Student: What is the target, and how does the starting nanobody sit on it?

Target sequence: MSSEITVDRTDPNNSVLLLRRSLPYSATLVWQTITDPEELVHWFPCRLEYEPREGGRIAFLFEGEEAEYSRVTEFNPPRVFAFDWSGEHLRWTVEPDGDRSVLYLSNTILDLEWMPRIAAGWDTSVEALEAHLAGEPFDHDPSDDEAKATHYRDVLG

Starting nanobody: QVQLQESGGGLVQAGGSLRLSCAASGRISSSYAMGWFRQAPGKEREFVAAVALIFGMIYNADSVKGRFTISRDNAKNTVSLQMNSLKPEDTAVYYCAAFRFSNATREEYNYWGQGTQVTVSS

Predicted structure:
Amino acid sequence: MSSEITVDRTDPNNSVLLLRRSLPYSATLVWQTITDPEELVHWFPCRLEYEPREGGRIAFLFEGEEAEYSRVTEFNPPRVFAFDWSGEHLRWTVEPDGDRSVLYLSNTILDLEWMPRIAAGWDTSVEALEAHLAGEPFDHDPSDDEAKATHYRDVLG
Amino acid sequence: QVQLQESGGGLVQAGGSLRLSCAASGRISSSYAMGWFRQAPGKEREFVAAVALIFGMIYNADSVKGRFTISRDNAKNTVSLQMNSLKPEDTAVYYCAAFRFSNATREEYNYWGQGTQVTVSS
Repeated sequence: MSSEITVDRTDPNNSVLLLRRSLPYSATLVWQTITDPEELVHWFPCRLEYEPREGGRIAFLFEGEEAEYSRVTEFNPPRVFAFDWSGEHLRWTVEPDGDRSVLYLSNTILDLEWMPRIAAGWDTSVEALEAHLAGEPFDHDPSDDEAKATHYRDVLG
Repeated sequence: QVQLQESGGGLVQAGGSLRLSCAASGRISSSYAMGWFRQAPGKEREFVAAVALIFGMIYNADSVKGRFTISRDNAKNTVSLQMNSLKPEDTAVYYCAAFRFSNATREEYNYWGQGTQVTVSS
């Protein structure tokens, strides 16, 4: 099942990319998958180390690079995990839906020209998340990245 | 504060190959993509290819898709562009760039190299 990605342009100074994904897993499991650093390494674009509280420090770790730091803005288990990253704000939400759940992301967009690539990135990352929960290998082919970004350029406009 | 240095340009016959490299001499935020733009005489500078640390995503302009391959060595903070099946239309000055992937990036906030000439003869 694919993610639904849209853009909210209600604030003319602040576009927001919105992702919604229905998952065949409990909200408890998905919450663990988006908050536990040992789970995050399977799907998030970098390793995370953070203090799990509002105002906590968060570190973004890429192999071979110095850590980049920011702040946790919300940590409301088992529903909301939000933080700043490179001048954008990311807010992850998990909502129960019986034995299933819905995962949400909002990502403020500083550069609308690059928004389709951000959409493609989160689309792929959430695919990796679902593959991880299914116990399946994730076979990301980087040659598909531009095609996916072109798709989002066309649909998000 | 950050300086980008290109290497690997030169003259090559149509159908040939060339490999460009770009090394950064300073700290570049992980939110930056690194890549290549090119400018032919009398034309606007155009995007060629980029790779981002965030997501590990690779982007190629339609005009070079299938012929050019970008790669990044994270440990050395370098990016390379393998250019195959070169055409006379690929003749241009190629600029290495580092630009913010997810920021309100205007040209005055990007880092640029000095450029390296690629000339493809028929």

Tutor: The target is an SRPBCC domain-containing protein from Actinomycetes. All structures and binding changes here come from a model's assessment of the predicted interface, not from measurement. Numbering runs sequentially along each chain, without an antibody scheme.

The binder's CDR1 faces an acidic stretch: Arg27 forms a salt bridge with target Glu66, while Ser29 and Ser30 hydrogen-bond to target Glu68. In CDR2, Leu53, Ile54 and Phe55 cover a largely hydrophobic surface that includes target Pro45, Phe62, Trp85 and Trp122. In CDR3, Phe99 and Phe101 meet the target helix bearing Trp114. Framework Arg72 pairs with target Glu65.

Student: What does S30R do in CDR1?

Tutor: Predicted affinity decreases. Ser30 lies against target Phe62 and hydrogen-bonds to Glu68 through both backbone and side chain, whereas the mutant cannot be placed reliably. Arginine might seem suited to an acidic neighbor, but it is probably too long for this spot.

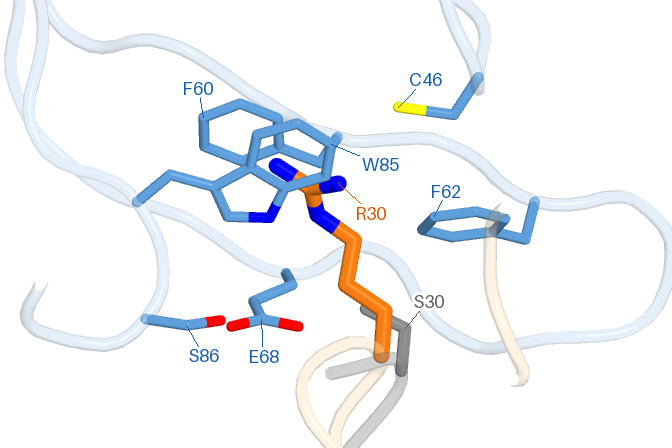
S30R overlaid on the earlier pose near target Phe62, Glu68 and Trp85, with the old side chain gray, the new one orange and target residues blue. In every panel, a dashed line is a polar contact in that particular model; the text follows the consensus of the predictions, so the two can differ.

Student: How about L53P in CDR2 with T105S in CDR3?

Tutor: The predicted effect is negative. Leu53 rests on target Phe62 and Glu65, while Thr105 has no consistent partner. No dependable pose emerges for the mutant. Proline could remove packing and bend CDR2, though this pair does not separate the two substitutions.

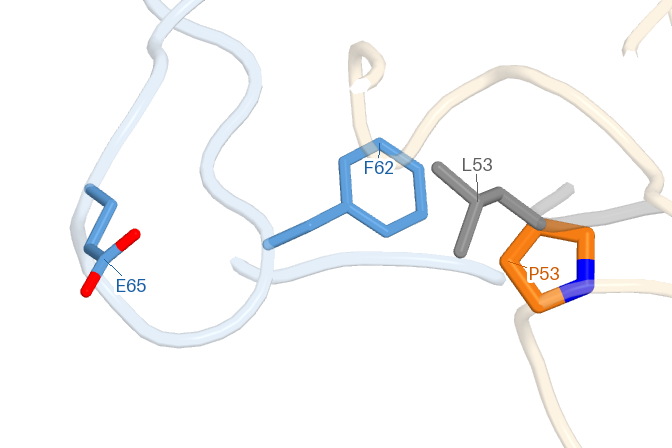
L53P beside target Phe62 and Glu65.

Student: And S29N in CDR1 with A104W in CDR3?

Tutor: This mutant is expected to be a weaker binder, and its placement is uncertain. Ser29 hydrogen-bonds to target Glu68, and Ala104 just grazes target Leu110. Asparagine may spoil the bond's geometry, tryptophan may be too bulky, or both.

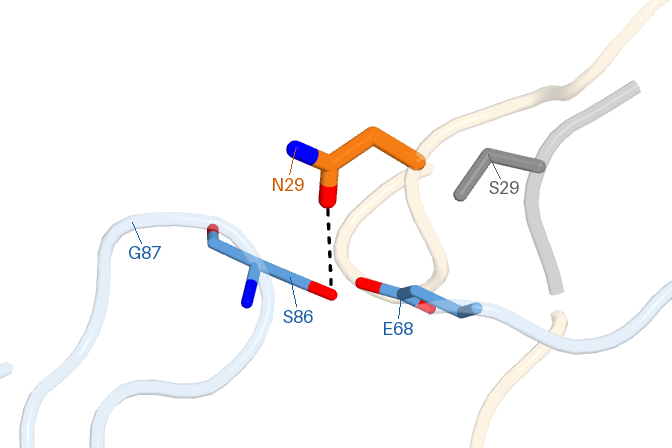
S29N near target Glu68, Ser86 and Gly87.

Student: What about F55Y and I58V, both in CDR2?

Tutor: Together they decrease predicted affinity and leave no trustworthy pose. Phe55 fits against target Pro45, Gly121 and Trp122, where an added hydroxyl may be hard to bury. Ile58 touches target Pro142, which the shorter valine might not reach. Either could be responsible.

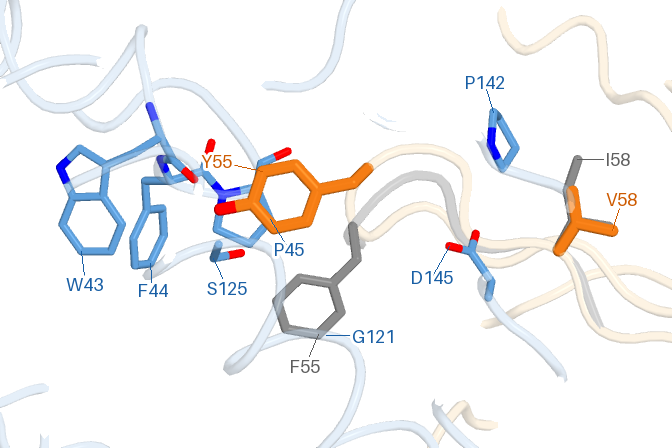
F55Y and I58V overlaid on the earlier pose, with target Pro45, Gly121, Pro142 and Asp145.

Student: What does I58K do alone?

Tutor: Its predicted effect is negative. Besides touching target Pro142, Ile58 makes a backbone hydrogen bond to target Asp145. Lysine could in principle pair with that aspartate, but the mutant has no clear binding position. A branched, nonpolar side chain may support this stretch better.

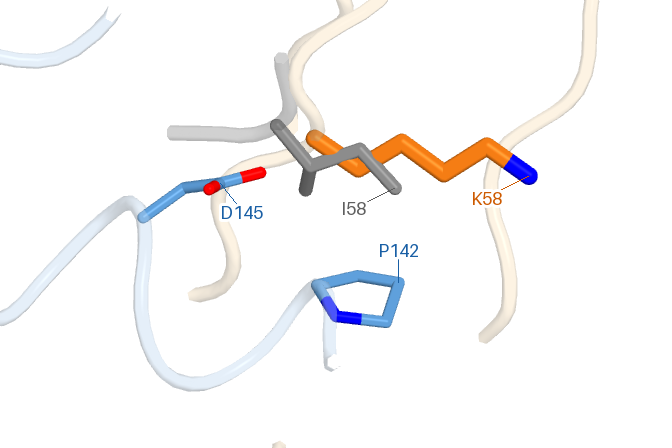
I58K next to target Pro142 and Asp145.

Student: Suppose R27K in CDR1 comes with F101L in CDR3?

Tutor: A weaker binder is expected, with no reliable geometry to inspect. Lysine keeps the charge of Arg27 but may pair less well with target Glu66. Leucine offers less surface than the Phe101 ring, which spans target Trp114, Arg117 and Ile118. Their separate costs are unknown.

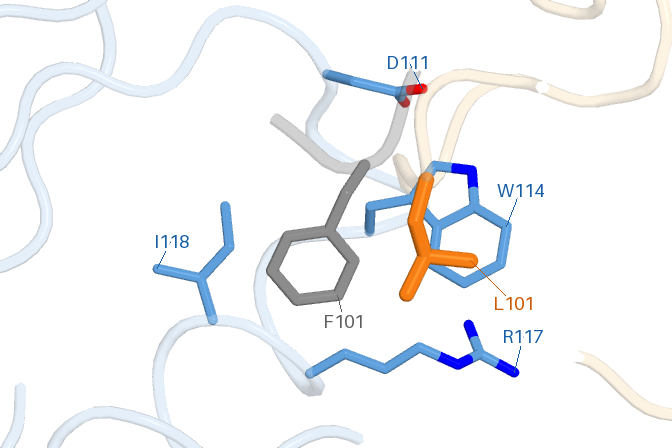
F101L overlaid on the earlier pose, among target Trp114, Arg117 and Ile118.

Student: How does I28F in CDR1 fare with F99L in CDR3?

Tutor: Predicted affinity decreases, and the docking becomes uncertain. Ile28 only brushes target Glu65, while Phe99 leans on target Trp114. Losing that aromatic pairing is a plausible cause, but so is extra bulk in CDR1.

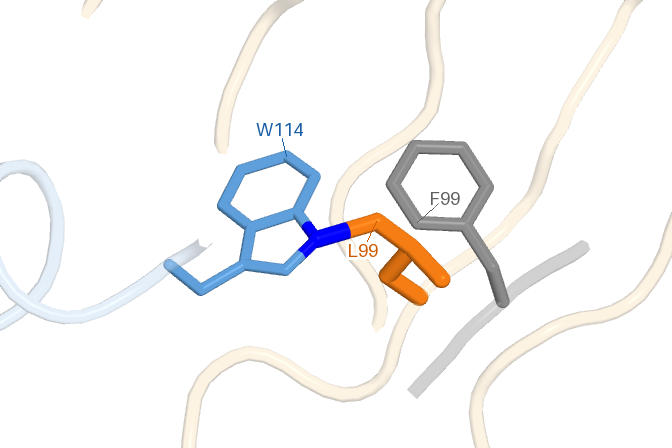
F99L beside target Trp114.

Student: And L53H with F55V in CDR2?

Tutor: The pair has a negative predicted effect, so the starting sequence remains the working design. The mutant's contacts cannot be read with confidence. Histidine brings polarity where Leu53 meets target Phe62, and valine probably cannot fill the space Phe55 occupies against target Pro45 and Trp122.

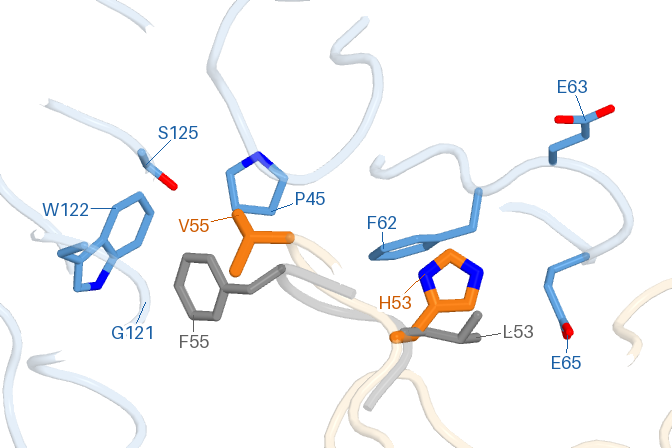
F55V and L53H overlaid on the earlier pose, with target Pro45, Phe62, Glu65 and Trp122.

Student: What happens with A104P and Y109D in CDR3?

Tutor: Predicted affinity increases, and this mutant becomes the working design. Where alanine hardly reaches target Leu110, Pro104 nestles against target Asp111 and Trp114. Binder position 109 has no stable contact before or after. The pose shifts: Ser30 moves its hydrogen bonds from target Glu68 to Glu65, Ser31 meets target Phe62, and Arg27 loses its packing against target Glu66. Proline may both add contact and stiffen the loop, but Y109D could contribute too.

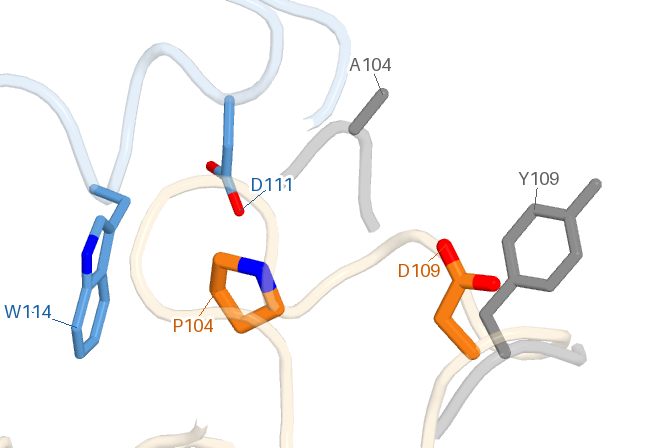
A104P and Y109D with target Asp111 and Trp114, the old binder overlaid on the new pose.

Student: From there, what about S30Y in CDR1 with S102R in CDR3?

Tutor: The predicted effect is negative. Tyr30 trades serine's hydrogen bonds to target Glu65 for bonds to Glu68 and Trp85, and packs more broadly. Arg102 forms a salt bridge with target Glu88, which serine only skims. However, Ser29 and Ser31 lose their bonds to target Glu68, and Ser31 leaves target Phe62. The larger side chains may gain contacts at their neighbors' expense.

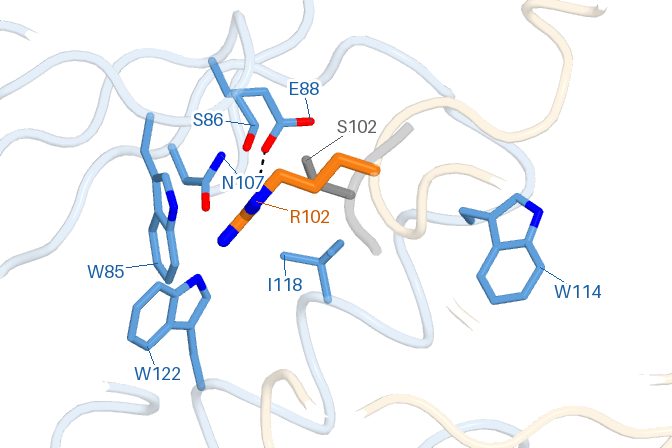
S102R near target Trp85, Ser86 and Glu88.

Student: And I28V in CDR1 with F99N in CDR3?

Tutor: That is expected to be a weaker binder than the working design. Neither new residue keeps a lasting contact, so the light touch on target Glu65 and the packing on Trp114 both disappear, and the pose shifts. As with F99L, losing the ring is a reasonable suspect, though neither mutant isolates it.

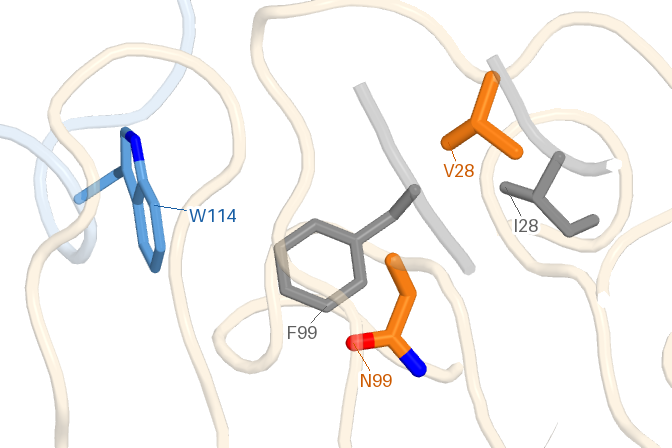
F99N and I28V, shown with target Trp114.

Student: What does I58K do in this background?

Tutor: Predicted affinity decreases sharply. In the working design, Ile58 holds target Asp145 through a backbone hydrogen bond, and the mutant has no credible pose. Lysine could make the same backbone bond, so the contacts alone do not explain so large a loss.

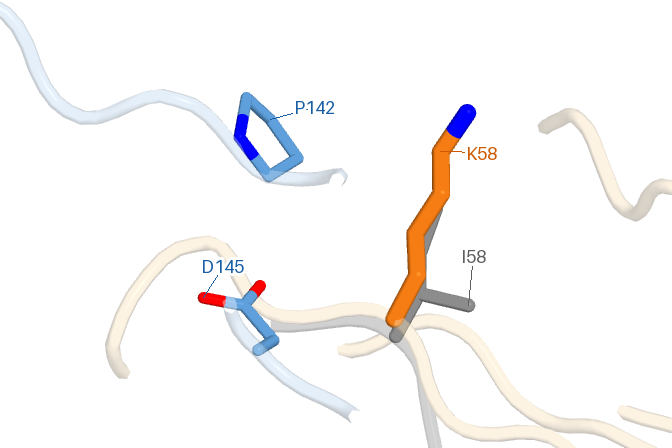
I58K with target Pro142 and Asp145.

Student: How about F55E in CDR2 with S102A in CDR3?

Tutor: The predicted effect is strongly negative, and the binding mode is unresolved. Glutamate puts a charge where Phe55 covers target Pro45, Gly121 and Trp122, which is probably costly. Ser102 makes only glancing contacts, but the loss of its hydroxyl may matter as well.

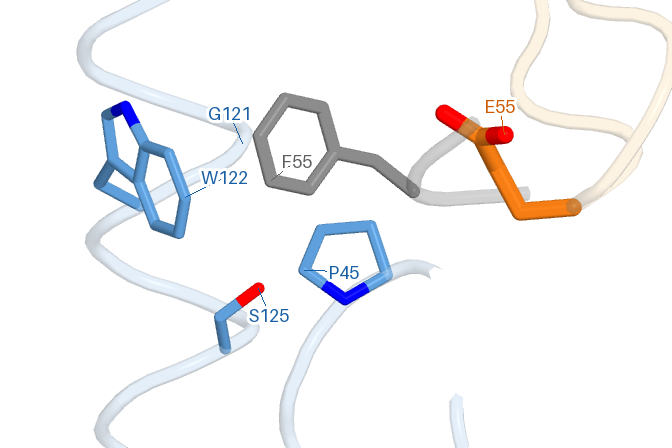
F55E overlaid on the earlier pose, against target Pro45, Gly121 and Trp122.

Student: What comes of S31R in CDR1?

Tutor: A much weaker binder is expected. Ser31 sits against target Phe62 and hydrogen-bonds to Glu68, while the arginine mutant finds no convincing placement. As at binder position 30, fit seems to matter more than complementary charge.

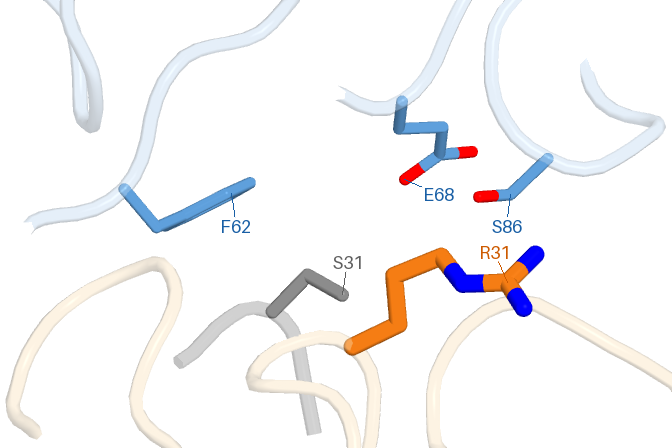
S31R near target Phe62, Glu68 and Ser86.

Student: And G56P in CDR2 with R100P in CDR3?

Tutor: There is a large decrease in predicted affinity, with no dependable pose. Gly56 lightly touches target His140 and Asp145, and Arg100 forms a salt bridge with target Glu68. Proline cannot supply that charge, and its restricted backbone could distort either loop.

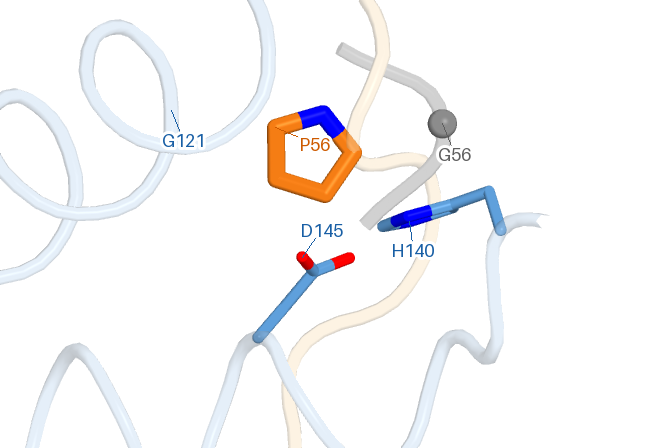
G56P near target Gly121, His140 and Asp145.

Student: What does T105S in CDR3 do by itself?

Tutor: The predicted effect is positive, and it joins the working design. Thr105 scarcely reaches target Asp111, but Ser105 hydrogen-bonds to it through both backbone and side chain. Dropping the methyl group may allow a closer approach. Elsewhere, Arg27 and Leu53 regain packing on target Glu66 and Phe62 respectively, while Ser30 loses its bonds to target Glu65. This points to L53P as the trouble in the earlier pair, although the background differs.

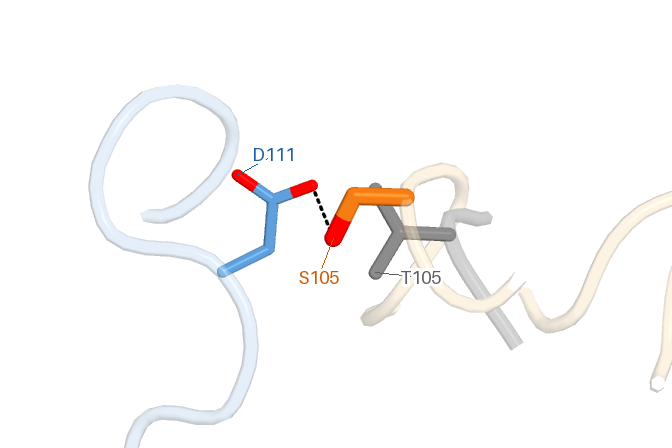
T105S beside target Asp111.

Student: How does N103V fare in the same loop?

Tutor: This mutant is expected to be a stronger binder, and it becomes the working design. Asn103 rests on target Leu110; valine keeps that contact and also packs against target Glu88. A nonpolar side chain plausibly suits the leucine better. Ser102 gives up its packing on that glutamate, while Ser30 gains hydrogen bonds to the backbone of target Phe60 and Glu66, so the benefit may not be wholly local.

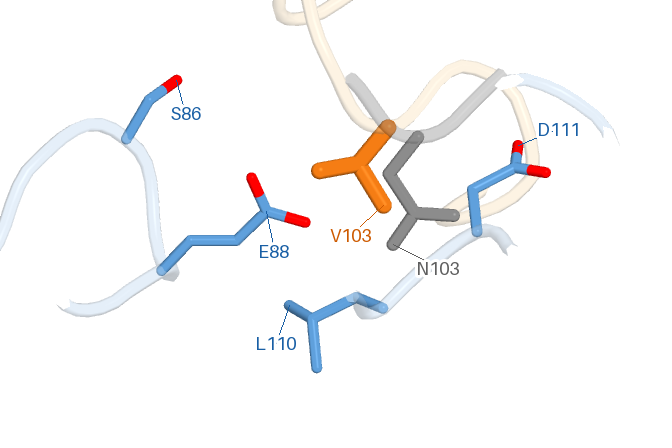
N103V with target Glu88 and Leu110.

Student: And S31Y in CDR1?

Tutor: Predicted affinity decreases greatly. Ser31 hydrogen-bonds to target Glu68 and Trp85. Tyrosine instead bonds to target Glu88 and lies across Trp85, Ser86 and Ile118. The pose shifts, Arg27 loses its salt bridge to target Glu66, and Ser30 loses bonds to the target backbone. Accommodating the ring apparently pulls CDR1 out of position.

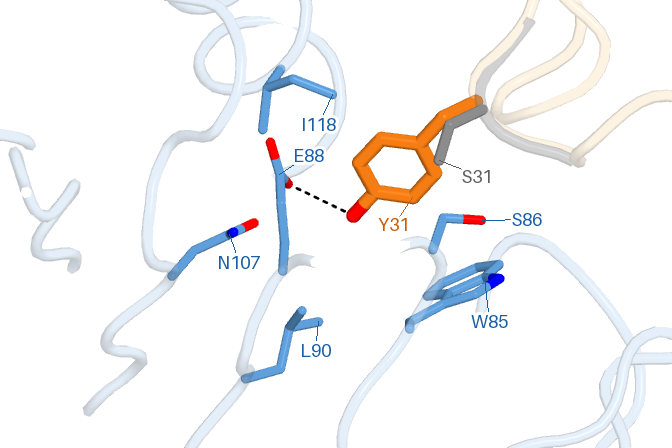
S31Y among target Trp85, Ser86, Glu88 and Ile118, the old binder overlaid on the new pose.

Student: Which design comes out best overall?

Tutor: The one carrying N103V, A104P, T105S and Y109D, all in CDR3. It is expected to be a much stronger binder than the start, and its interface is predicted with confidence.

Its sequence: QVQLQESGGGLVQAGGSLRLSCAASGRISSSYAMGWFRQAPGKEREFVAAVALIFGMIYNADSVKGRFTISRDNAKNTVSLQMNSLKPEDTAVYYCAAFRFSVPSREEDNYWGQGTQVTVSS

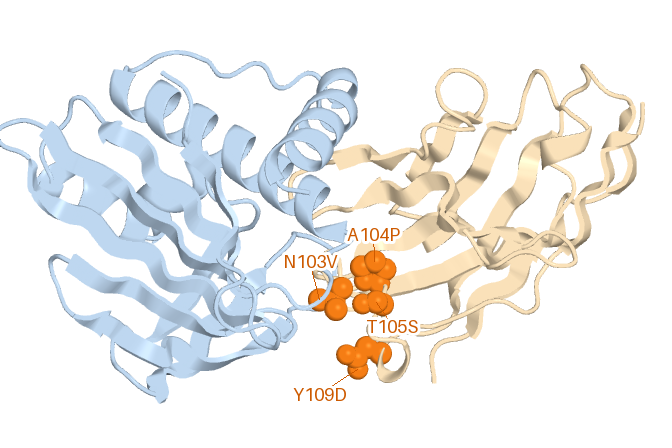
The whole final complex, with the target pale blue, the binder pale orange and the side chains of N103V, A104P, T105S and Y109D as orange spheres.

Student: So what does this target want from a binder?

Tutor: The predictions favor a hydrophobic center: binder Leu53, Ile54 and Phe55 over target Pro45, Phe62, Trp85 and Trp122, with aromatic Phe99 and Phe101 against the helix bearing target Trp114. At the acidic edge, they favor small hydrogen-bonding serines at binder positions 29 to 31, while Arg27, Arg72 and Arg100 pair with target Glu66, Glu65 and Glu68 respectively. Around target Leu110 and Asp111, they favor compact binder residues: nonpolar Val103, Pro104 (seen only together with Asp109) and hydrogen-bonding Ser105.

They disfavor bulky side chains at binder positions 30 and 31, and lysine at 58. On the less certain evidence of paired substitutions, they also discourage replacing the interface phenylalanines or putting proline at binder positions 53, 56 or 100.